# Reading a minibinder against FlgN, swap by swap

The target is the flagellar protein FlgN from Eubacteriales, possibly just one domain of it.

Target sequence: MDDMENLLRFFTELRQELDHLTRLQQQKIEAVRAHDLEVLNGCMKQEQAVSLALRGLEQKREKLLEALGLSGVPLLELDRHCPPKYRGEVAQATDKVRKQYALLRSAQEAARTVVEKDLRAVNQELERRGLRSESDDSYQTPSSSPLRGMGADFRA

Starting binder: MLRAIKSLFELLTQPDDPILKFIEYMLGDSPKKKKKEDKKEEFYAFWDELFALMDDYRKLLKKEKK

Folding the sequences together gives this model.
């Protein structure tokens, strides 16, 4: 009913979804470290659910700002455009969202780094298998035939 | 299996995280907020591609267990 109360509730809901995403990034890191793709899949399904909730919050954002006559005002600047008696509460709400988003960005970068490390290992293994296979099957260069001298005889 | 894992991890490490881009749009932190319709389509396309890859992965796991 009260547009300002609805706005403060919106910020609480947004912060909660960002917090959930932050925790999901941390869980994703653990799933990747454990090489547990089924747990990773579960994390991604939960991320999708949060993303759908964020879509709903975007629709609420548009309606709330229109009702307040603040269409086009960035969420994180709303405290500057509120009646003075609400500015403290709105500033506190936007600050909590800003801080949670910073945590989310940090957690996402950490998860991305962990996945990138494993992706490098996968690429190296694929290259190793392809290089071995090409050496054995696609004979292009070694007219000289020192292949018997490769590590096999050397290591015997 | 390694190729399926590679494809999934490549999607997960793409430089433009669609979820973060959508959140930045919501917060008004993006200078290009006028392209609202494009951002919505990117958002949905990302999830469609992601779960297509996850479904392919699950099918490969079933085949390997059989």
């Amino acid at each position: 009913m009260d547009d300002m109360e609805n706005l403060l509730r919106f910020f609480t809901e947004l912060r909660q979804e960002l917090d959930h995403l932050t925790r999901l990034q941390q869980q994703k890191i653990e799933a990747v470290r454990a090489h547990d793709l089924e747990v990773l899949n579960g994390c991604m399904k939960q991320e999708q659910a949060v993303s759908l909730a964020l879509r709903g919050l975007e629709q609420k954002r548009e309606k709330l700002l229109e009702a307040l006559g603040l269409s086009g005002v960035p969420l994180l600047e709303l405290d500057r455009h509120c009646p003075p008696k609400y500015r403290g509460e709105v500033a506190q709400a936007t600050d909590k969202v800003r801080k949670q988003y910073a945590l989310l960005r940090s957690a996402q970068e950490a998860a991305r780094t962990v996945v990138e490390k494993d992706l490098r290992a996968v690429n190296q293994e694929l290259e190793r298998r392809g290089l071995r296979s090409e050496s054995d099957d696609s004979y292009q260069t070694p007219s000289s035939s020192p292949l018997r001298g490769m590590g096999a005889d050397f290591r015997a | 299996m390694l190729r399926a894992i590679k494809s999934l991890f490549e999607l997960l490490t793409q430089p433009d995280d669609p979820i973060l881009k959508f959140i930045e749009y919501m917060l008004g932190d993006s200078p290009k907020k006028k392209k609202k319709e494009d951002k919505k389509e990117e958002f949905y396309a990302f999830w469609d591609e992601l779960f297509a890859l996850m479904d392919d992965y699950r099918k490969l796991l079933k085949k390997e267990k059989k």

Every structure and every effect on binding described here comes from computation, not from an experiment.

## Trial 1: Lys39 to Ile

The swap is Lys39 to Ile, in the binder's third helix, and the predicted verdict is stronger binding. Neither side chain keeps in contact with FlgN, so the contacts don't explain the gain. Ile39 is carried forward, and this design becomes the reference, the one that new swaps are made on and compared with.

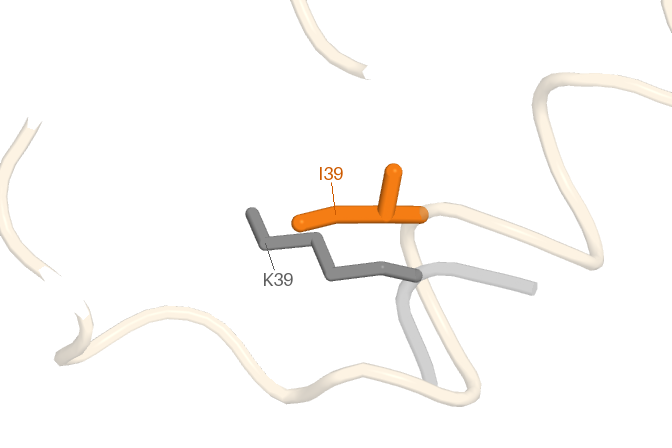
Lys39 to Ile, with no target residue near enough to draw; close-ups show the old side chain in gray, the new one in orange and target residues in blue. The close-ups each come from a single predicted structure, whose polar contacts are dashed; only those that persist from model to model count as bonds in the text.

## Trial 2: Asp17 to Lys

With Asp17 to Lys, predicted binding worsens. In the loop after the binder's first helix, Asp17 hydrogen bonds to the target's Gln108. Lysine gives that up and only grazes the target's Arg112, which binder Thr13 also stops leaning against. A short, negative side chain probably suits this spot better than a long, positive one beside an arginine. The reference stays.

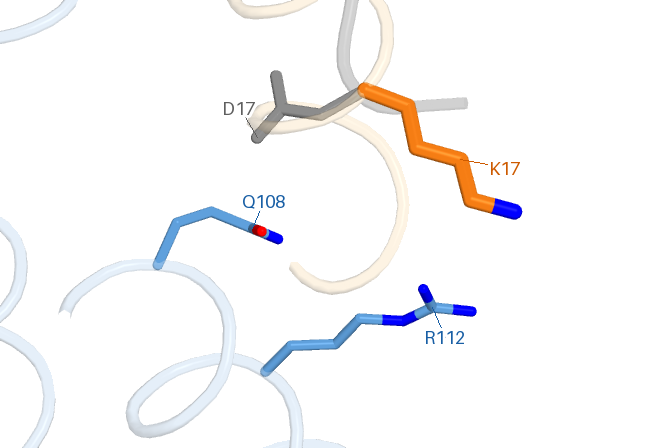
Asp17 to Lys, with target residues Gln108 and Arg112.

## Trial 3: Leu2 to Thr, Pro15 to Trp, Lys36 to Tyr

The model says Leu2 to Thr, Pro15 to Trp and Lys36 to Tyr together weaken the interface. Leu2, at the start of the first helix, lies against the target's Val122, Glu125, Leu126 and Arg129, while the smaller threonine reaches only Leu126. Tyr36 forfeits the lysine's salt bridge to target Glu62. In the loop, Trp15 adds a hydrogen bond to target Glu47, apparently too little to compensate. The blame can't be divided, and none of the swaps is kept.

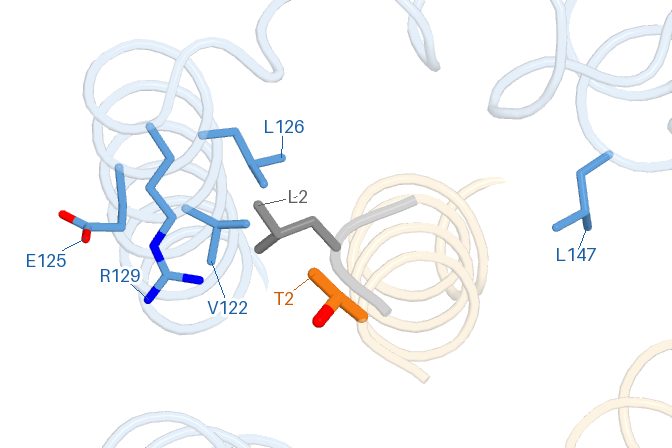
Leu2 to Thr, with target residues including Val122, Glu125, Leu126 and Arg129.

## Trial 4: Phe22 to Asp, Phe43 to His, Leu61 to Asp

For Phe22 to Asp, Phe43 to His and Leu61 to Asp, the predicted verdict is much weaker binding. The model can't place this binder reliably, so there are no new contacts to read. In the reference, which stays, Phe22 in the second helix covers the target's Leu54, Arg55 and Glu58, Phe43 rests on target Ser51, and Leu61 has no lasting partner. Putting an acid against a leucine and a glutamate makes Asp22 a plausible culprit, though it isn't tested alone.

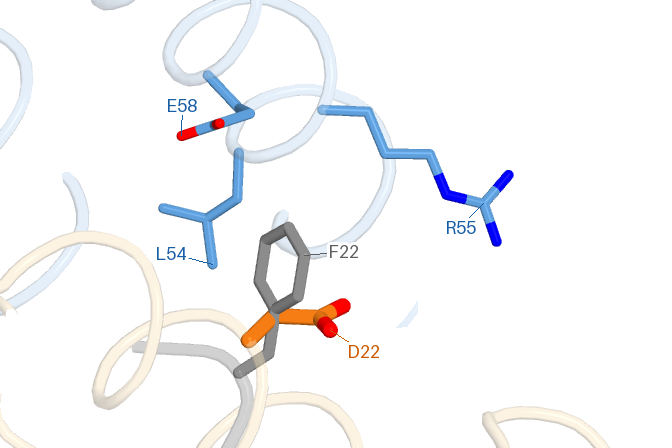
Phe22 to Asp, with target residues Leu54, Arg55 and Glu58.

## Trial 5: Phe22 to Met, Glu24 to Asp, Leu27 to Arg

Next come Phe22 to Met, Glu24 to Asp and Leu27 to Arg, all in the second helix, and predicted binding holds. Met22 loses the target's Glu58 but still covers Leu54 and Arg55, suggesting that hydrophobic bulk matters more here than a ring. Asp24 keeps the hydrogen bond to target Tyr101 and forms a salt bridge with Arg105. Arg27 lets go of target Leu76 but preserves the backbone hydrogen bond to Leu75. Gains and losses may cancel, and the reference is unchanged.

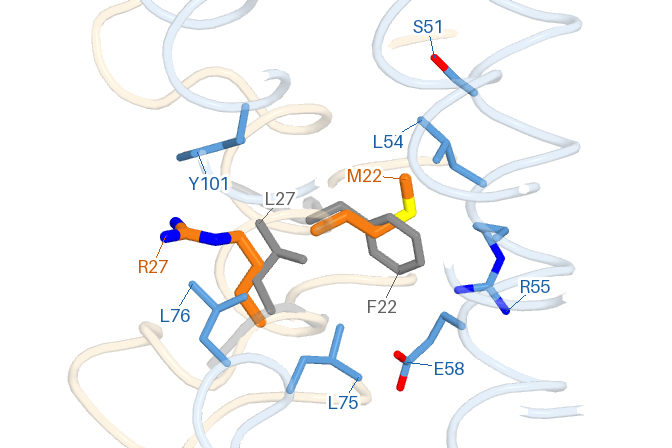
Leu27 to Arg and Phe22 to Met, with target residues including Leu54, Arg55, Glu58, Leu75, Leu76 and Tyr101.

## Trial 6: Phe51 to His

According to the model, Phe51 to His leaves the interface about as strong as before. From the third helix, Phe51 touches the target's Met44, Lys45 and Gln48, whereas the more polar histidine just brushes Gln48. Contacts appearing elsewhere, including a hydrogen bond from binder Tyr25 to target Glu58, may make up the difference. The ring looks dispensable, but the swap isn't adopted.

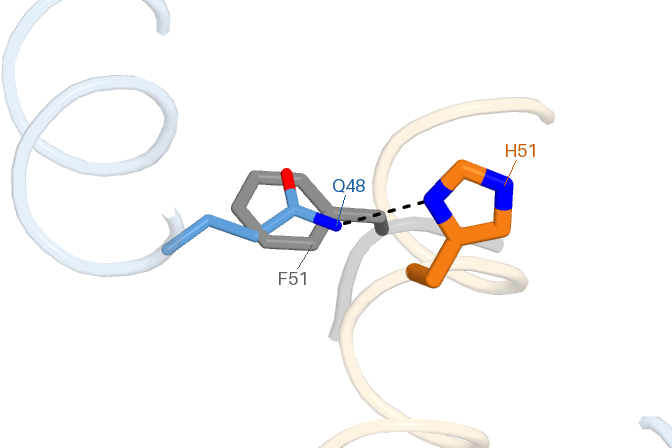
Phe51 to His, with target Gln48 and the old binder laid onto the new pose.

## Trial 7: Lys40 to Arg

The change is Lys40 to Arg, and the prediction is neutral for binding. In the third helix, Lys40 sits near the target's Arg55, positive beside positive. Arginine adds some direct contact with that residue but keeps the like charge, and binder Met26 slips off target Leu57. With the chemistry so similar, a tie makes sense, and Lys40 stays.

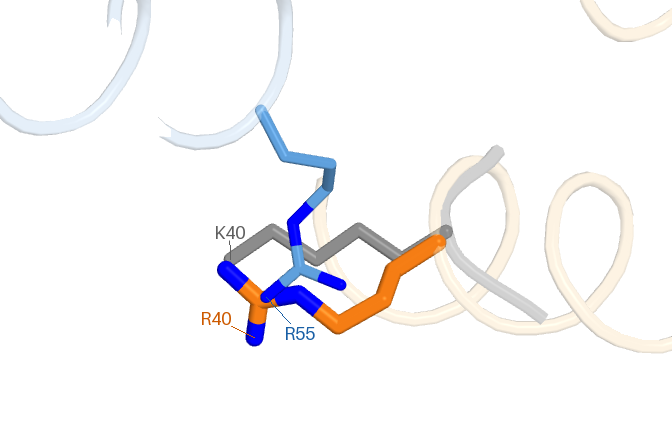
Lys40 to Arg, with target Arg55.

## Trial 8: Leu2 to Phe

When the swap is Leu2 to Phe, predicted binding is essentially unchanged. Phenylalanine meets the same target residues as leucine: Val122, Glu125, Leu126 and Arg129. This patch, formed by hydrophobic side chains and the carbon stems of charged ones, seems to accept either large nonpolar residue. The reference keeps its leucine.

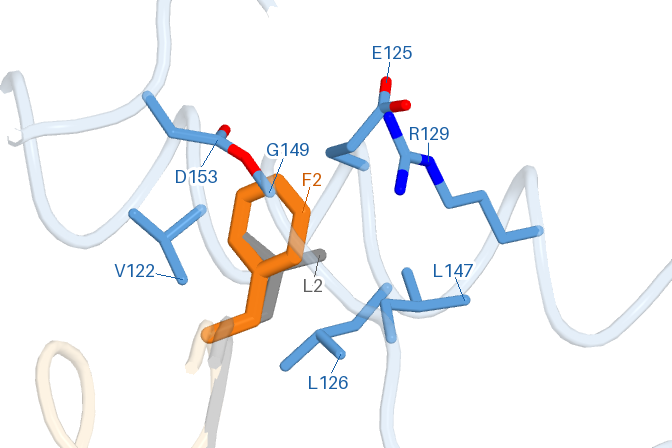
Leu2 to Phe, with target residues including Val122, Glu125, Leu126 and Arg129.

## Trial 9: Leu2 to Gln, Phe51 to Val, Met54 to Arg

In the model, Leu2 to Gln, Phe51 to Val and Met54 to Arg greatly weaken the interface. Gln2 retains only the target's Leu126, and binder Arg3 and Lys6 both come away from that leucine. Val51 scarcely reaches target Gln48. Arg54 keeps the methionine's contact with target Asn41 and adds Met44, but brings a charge to a partly greasy surface. Since position 51 tolerates histidine, suspicion leans toward the other swaps, without settling on either. All are dropped.

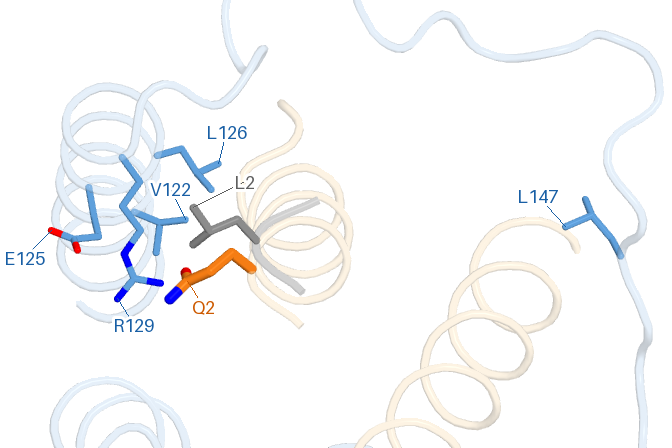
Leu2 to Gln, with target residues including Val122, Glu125, Leu126 and Arg129.

## Trial 10: Thr13 to Asn, Leu50 to Met, Phe51 to His

The predicted verdict on Thr13 to Asn, Leu50 to Met and Phe51 to His is weaker binding. At the end of the first helix, Thr13 nestles against the target's Arg112, Val115 and Glu116, with a backbone hydrogen bond to Arg112. Asparagine keeps only the Glu116 contact. Met50 touches target Met44 just as leucine does, and His51, neutral alone, now hydrogen bonds to target Gln48. Losing threonine's compact, branched shape is the likeliest cause, though unproven. The reference stands.

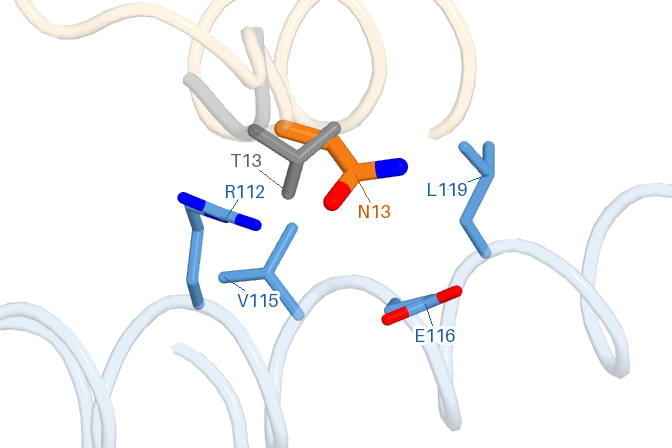
Thr13 to Asn, with target residues Arg112, Val115, Glu116 and Leu119.

## Trial 11: Glu24 to Asp, Lys40 to Ala, Phe51 to Leu

Combine Glu24 to Asp, Lys40 to Ala and Phe51 to Leu, and predicted binding holds steady. Asp24 again pairs with the target's Arg105 while staying on Tyr101. Ala40 removes the positive charge near target Arg55, and Leu51 keeps only target Gln48 among the ring's partners. Tidier charge pairing may be offset by thinner packing. Nothing is carried forward.

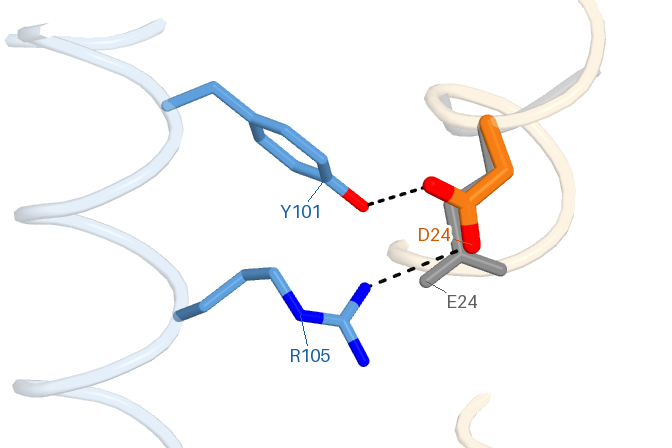
Glu24 to Asp, with target residues Tyr101 and Arg105.

## Trial 12: Leu2 to Ala, Leu20 to Phe, Tyr44 to Phe

The model has Leu2 to Ala, Leu20 to Phe and Tyr44 to Phe weakening the interface sharply. Ala2 hardly reaches the target's Leu126, and binder Arg3 and Lys6 again lose it. Phe44 stays against target Arg55 but lacks the hydroxyl that hydrogen bonded to it. In the second helix, Phe20 adds target Tyr101 and Arg105 to the leucine's partners, Leu104 and Gln108, though more contact need not mean a better fit. Position 2 is a recurring suspect, but the swaps can't be separated and are all discarded.

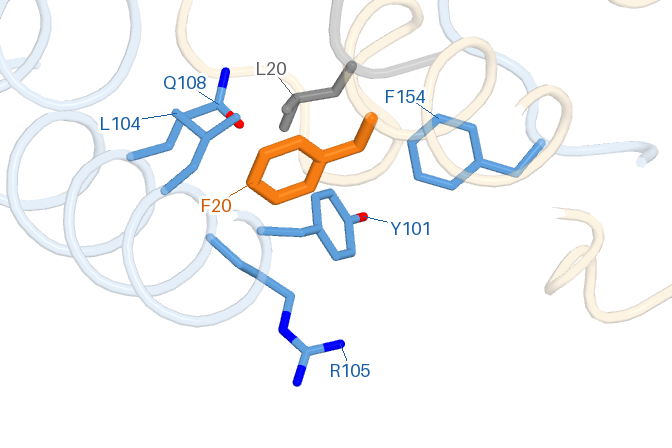
Leu20 to Phe, with target residues including Tyr101, Leu104, Arg105 and Gln108.

## Trial 13: Leu61 to Ala

Leu61 to Ala comes out neutral for predicted binding. Near the end of the third helix, neither residue has a persistent contact with FlgN, so trimming this side chain appears to cost little in this reference. That doesn't tell us whether the aspartate of trial 4 is harmless. Leu61 remains.

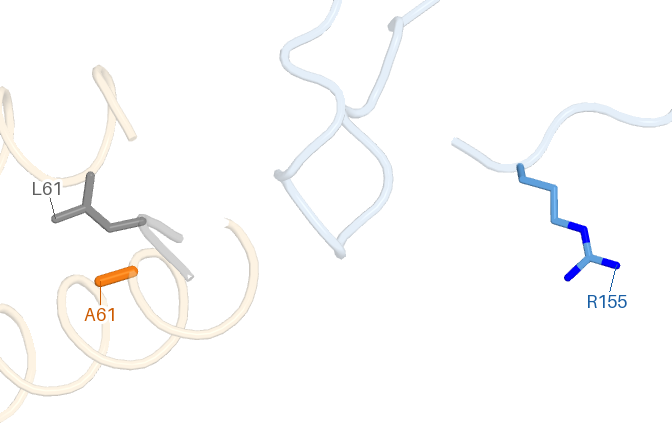
Leu61 to Ala, with target Arg155.

## Trial 14: Phe9 to Trp

With Phe9 to Trp, predicted binding stays about level. In the first helix, Phe9 sits against the target's Val115, Asp118 and Leu119. Tryptophan keeps these, extends to target Val32 and Leu40, and hydrogen bonds to Asp118, while binder Lys6 loses target Leu126. There is evidently room for a larger ring, but the contacts don't make clear why it earns nothing. Phe9 is retained.

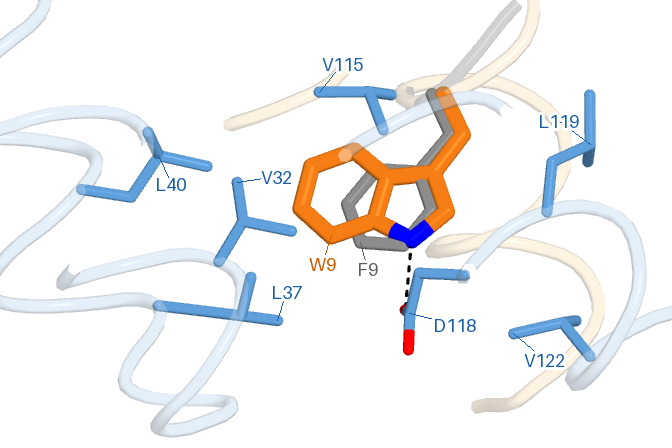
Phe9 to Trp, with target residues including Val32, Leu40, Val115, Asp118 and Leu119.

## Trial 15: Lys21 to Met, Glu24 to Asp, Trp47 to Met

The model says Lys21 to Met, Glu24 to Asp and Trp47 to Met greatly strengthen the interface. In the third helix, Trp47 spans the target's Met44, Glu47, Gln48 and Ser51, while the slimmer methionine settles against Ser51 and Leu52. Its flexibility may let the helix seat better. Asp24 makes its salt bridge to target Arg105, and position 21 has no lasting target contact before or after. Elsewhere, binder Phe9 reaches target Val32, and the backbone of binder Gln14 hydrogen bonds to target Arg112.

Asp24 has already appeared in ties, which hints that the methionines matter, but no swap is isolated. All three enter the new reference.

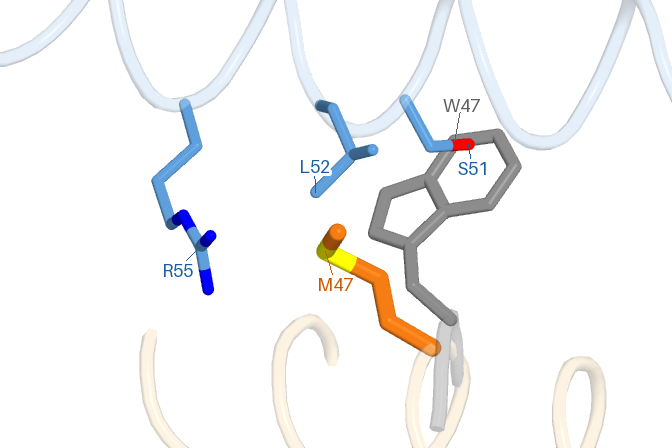
Trp47 to Met, with target residues Ser51, Leu52 and Arg55 and the old binder laid onto the new pose.

## Trial 16: Arg3 to His, Leu12 to Val, Gln14 to Glu

For Arg3 to His, Leu12 to Val and Gln14 to Glu, the predicted verdict is a large loss of binding. His3 still touches the target's Leu126, and Glu14 preserves the backbone hydrogen bond to target Arg112. The clearest local change is in the first helix, where Leu12 rests on target Met44 and the shorter valine only skims Met44 and Val115. Binder Arg58 also loses target Asn41, and binder Ile19 loses target Glu47. Valine's shorter reach and poorer fit to helices may contribute, though it shares the trial with other swaps. None is kept.

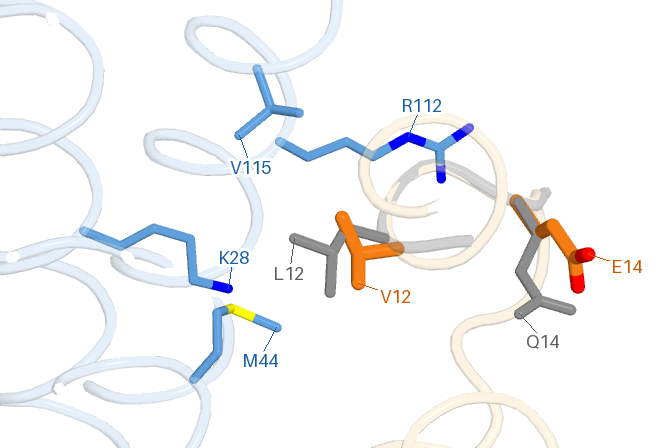
Leu12 to Val and Gln14 to Glu, with target residues Lys28, Met44, Arg112 and Val115.

## The best design

The best design comes from trial 15 and combines Lys21 to Met, Glu24 to Asp, Lys39 to Ile and Trp47 to Met. It is predicted to bind far better than the starting binder, with a confidently modelled interface.

Final binder: MLRAIKSLFELLTQPDDPILMFIDYMLGDSPKKKKKEDIKEEFYAFMDELFALMDDYRKLLKKEKK

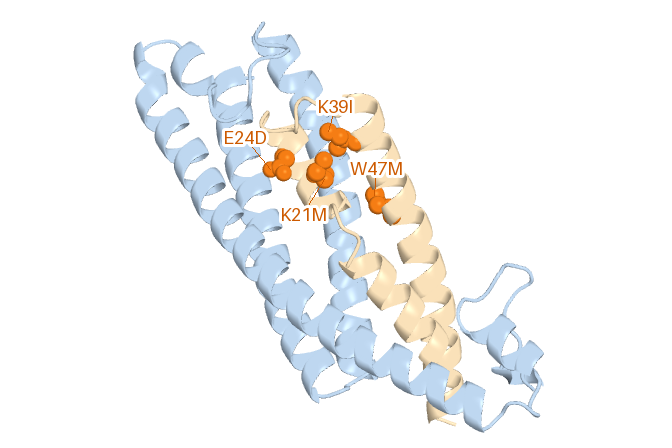
The whole final complex, with the target in pale blue, the binder in pale orange and side chains that differ from the start as orange spheres.

## What FlgN wants from a binder

Along the binder's first helix, the predictions favor a large hydrophobic residue at position 2, leucine or phenylalanine, against the target's Val122 and Leu126. They also favor an aromatic ring at 9 beside target Val115 and Leu119, leucine at 12 on target Met44, and threonine at 13 by target Arg112. In the loop, Asp17 supplies a hydrogen bond to target Gln108.

In the second helix, they favor phenylalanine or methionine at 22 over the target's Leu54, and an acid at 24 by target Tyr101 and Arg105. In the third, the best model has methionine at 47 against target Ser51 and Leu52, with isoleucine at 39 helping for reasons the contacts don't reveal. Binder positions 40, 51 and 61 tolerate some variation, and extra bulk at 2 or 9 brings no predicted gain.

The clearest thing to avoid is lysine at 17. The predictions also lean against small or polar residues at 2, valine at 12, asparagine at 13 and aspartate at 22, though each of those is seen only alongside other swaps.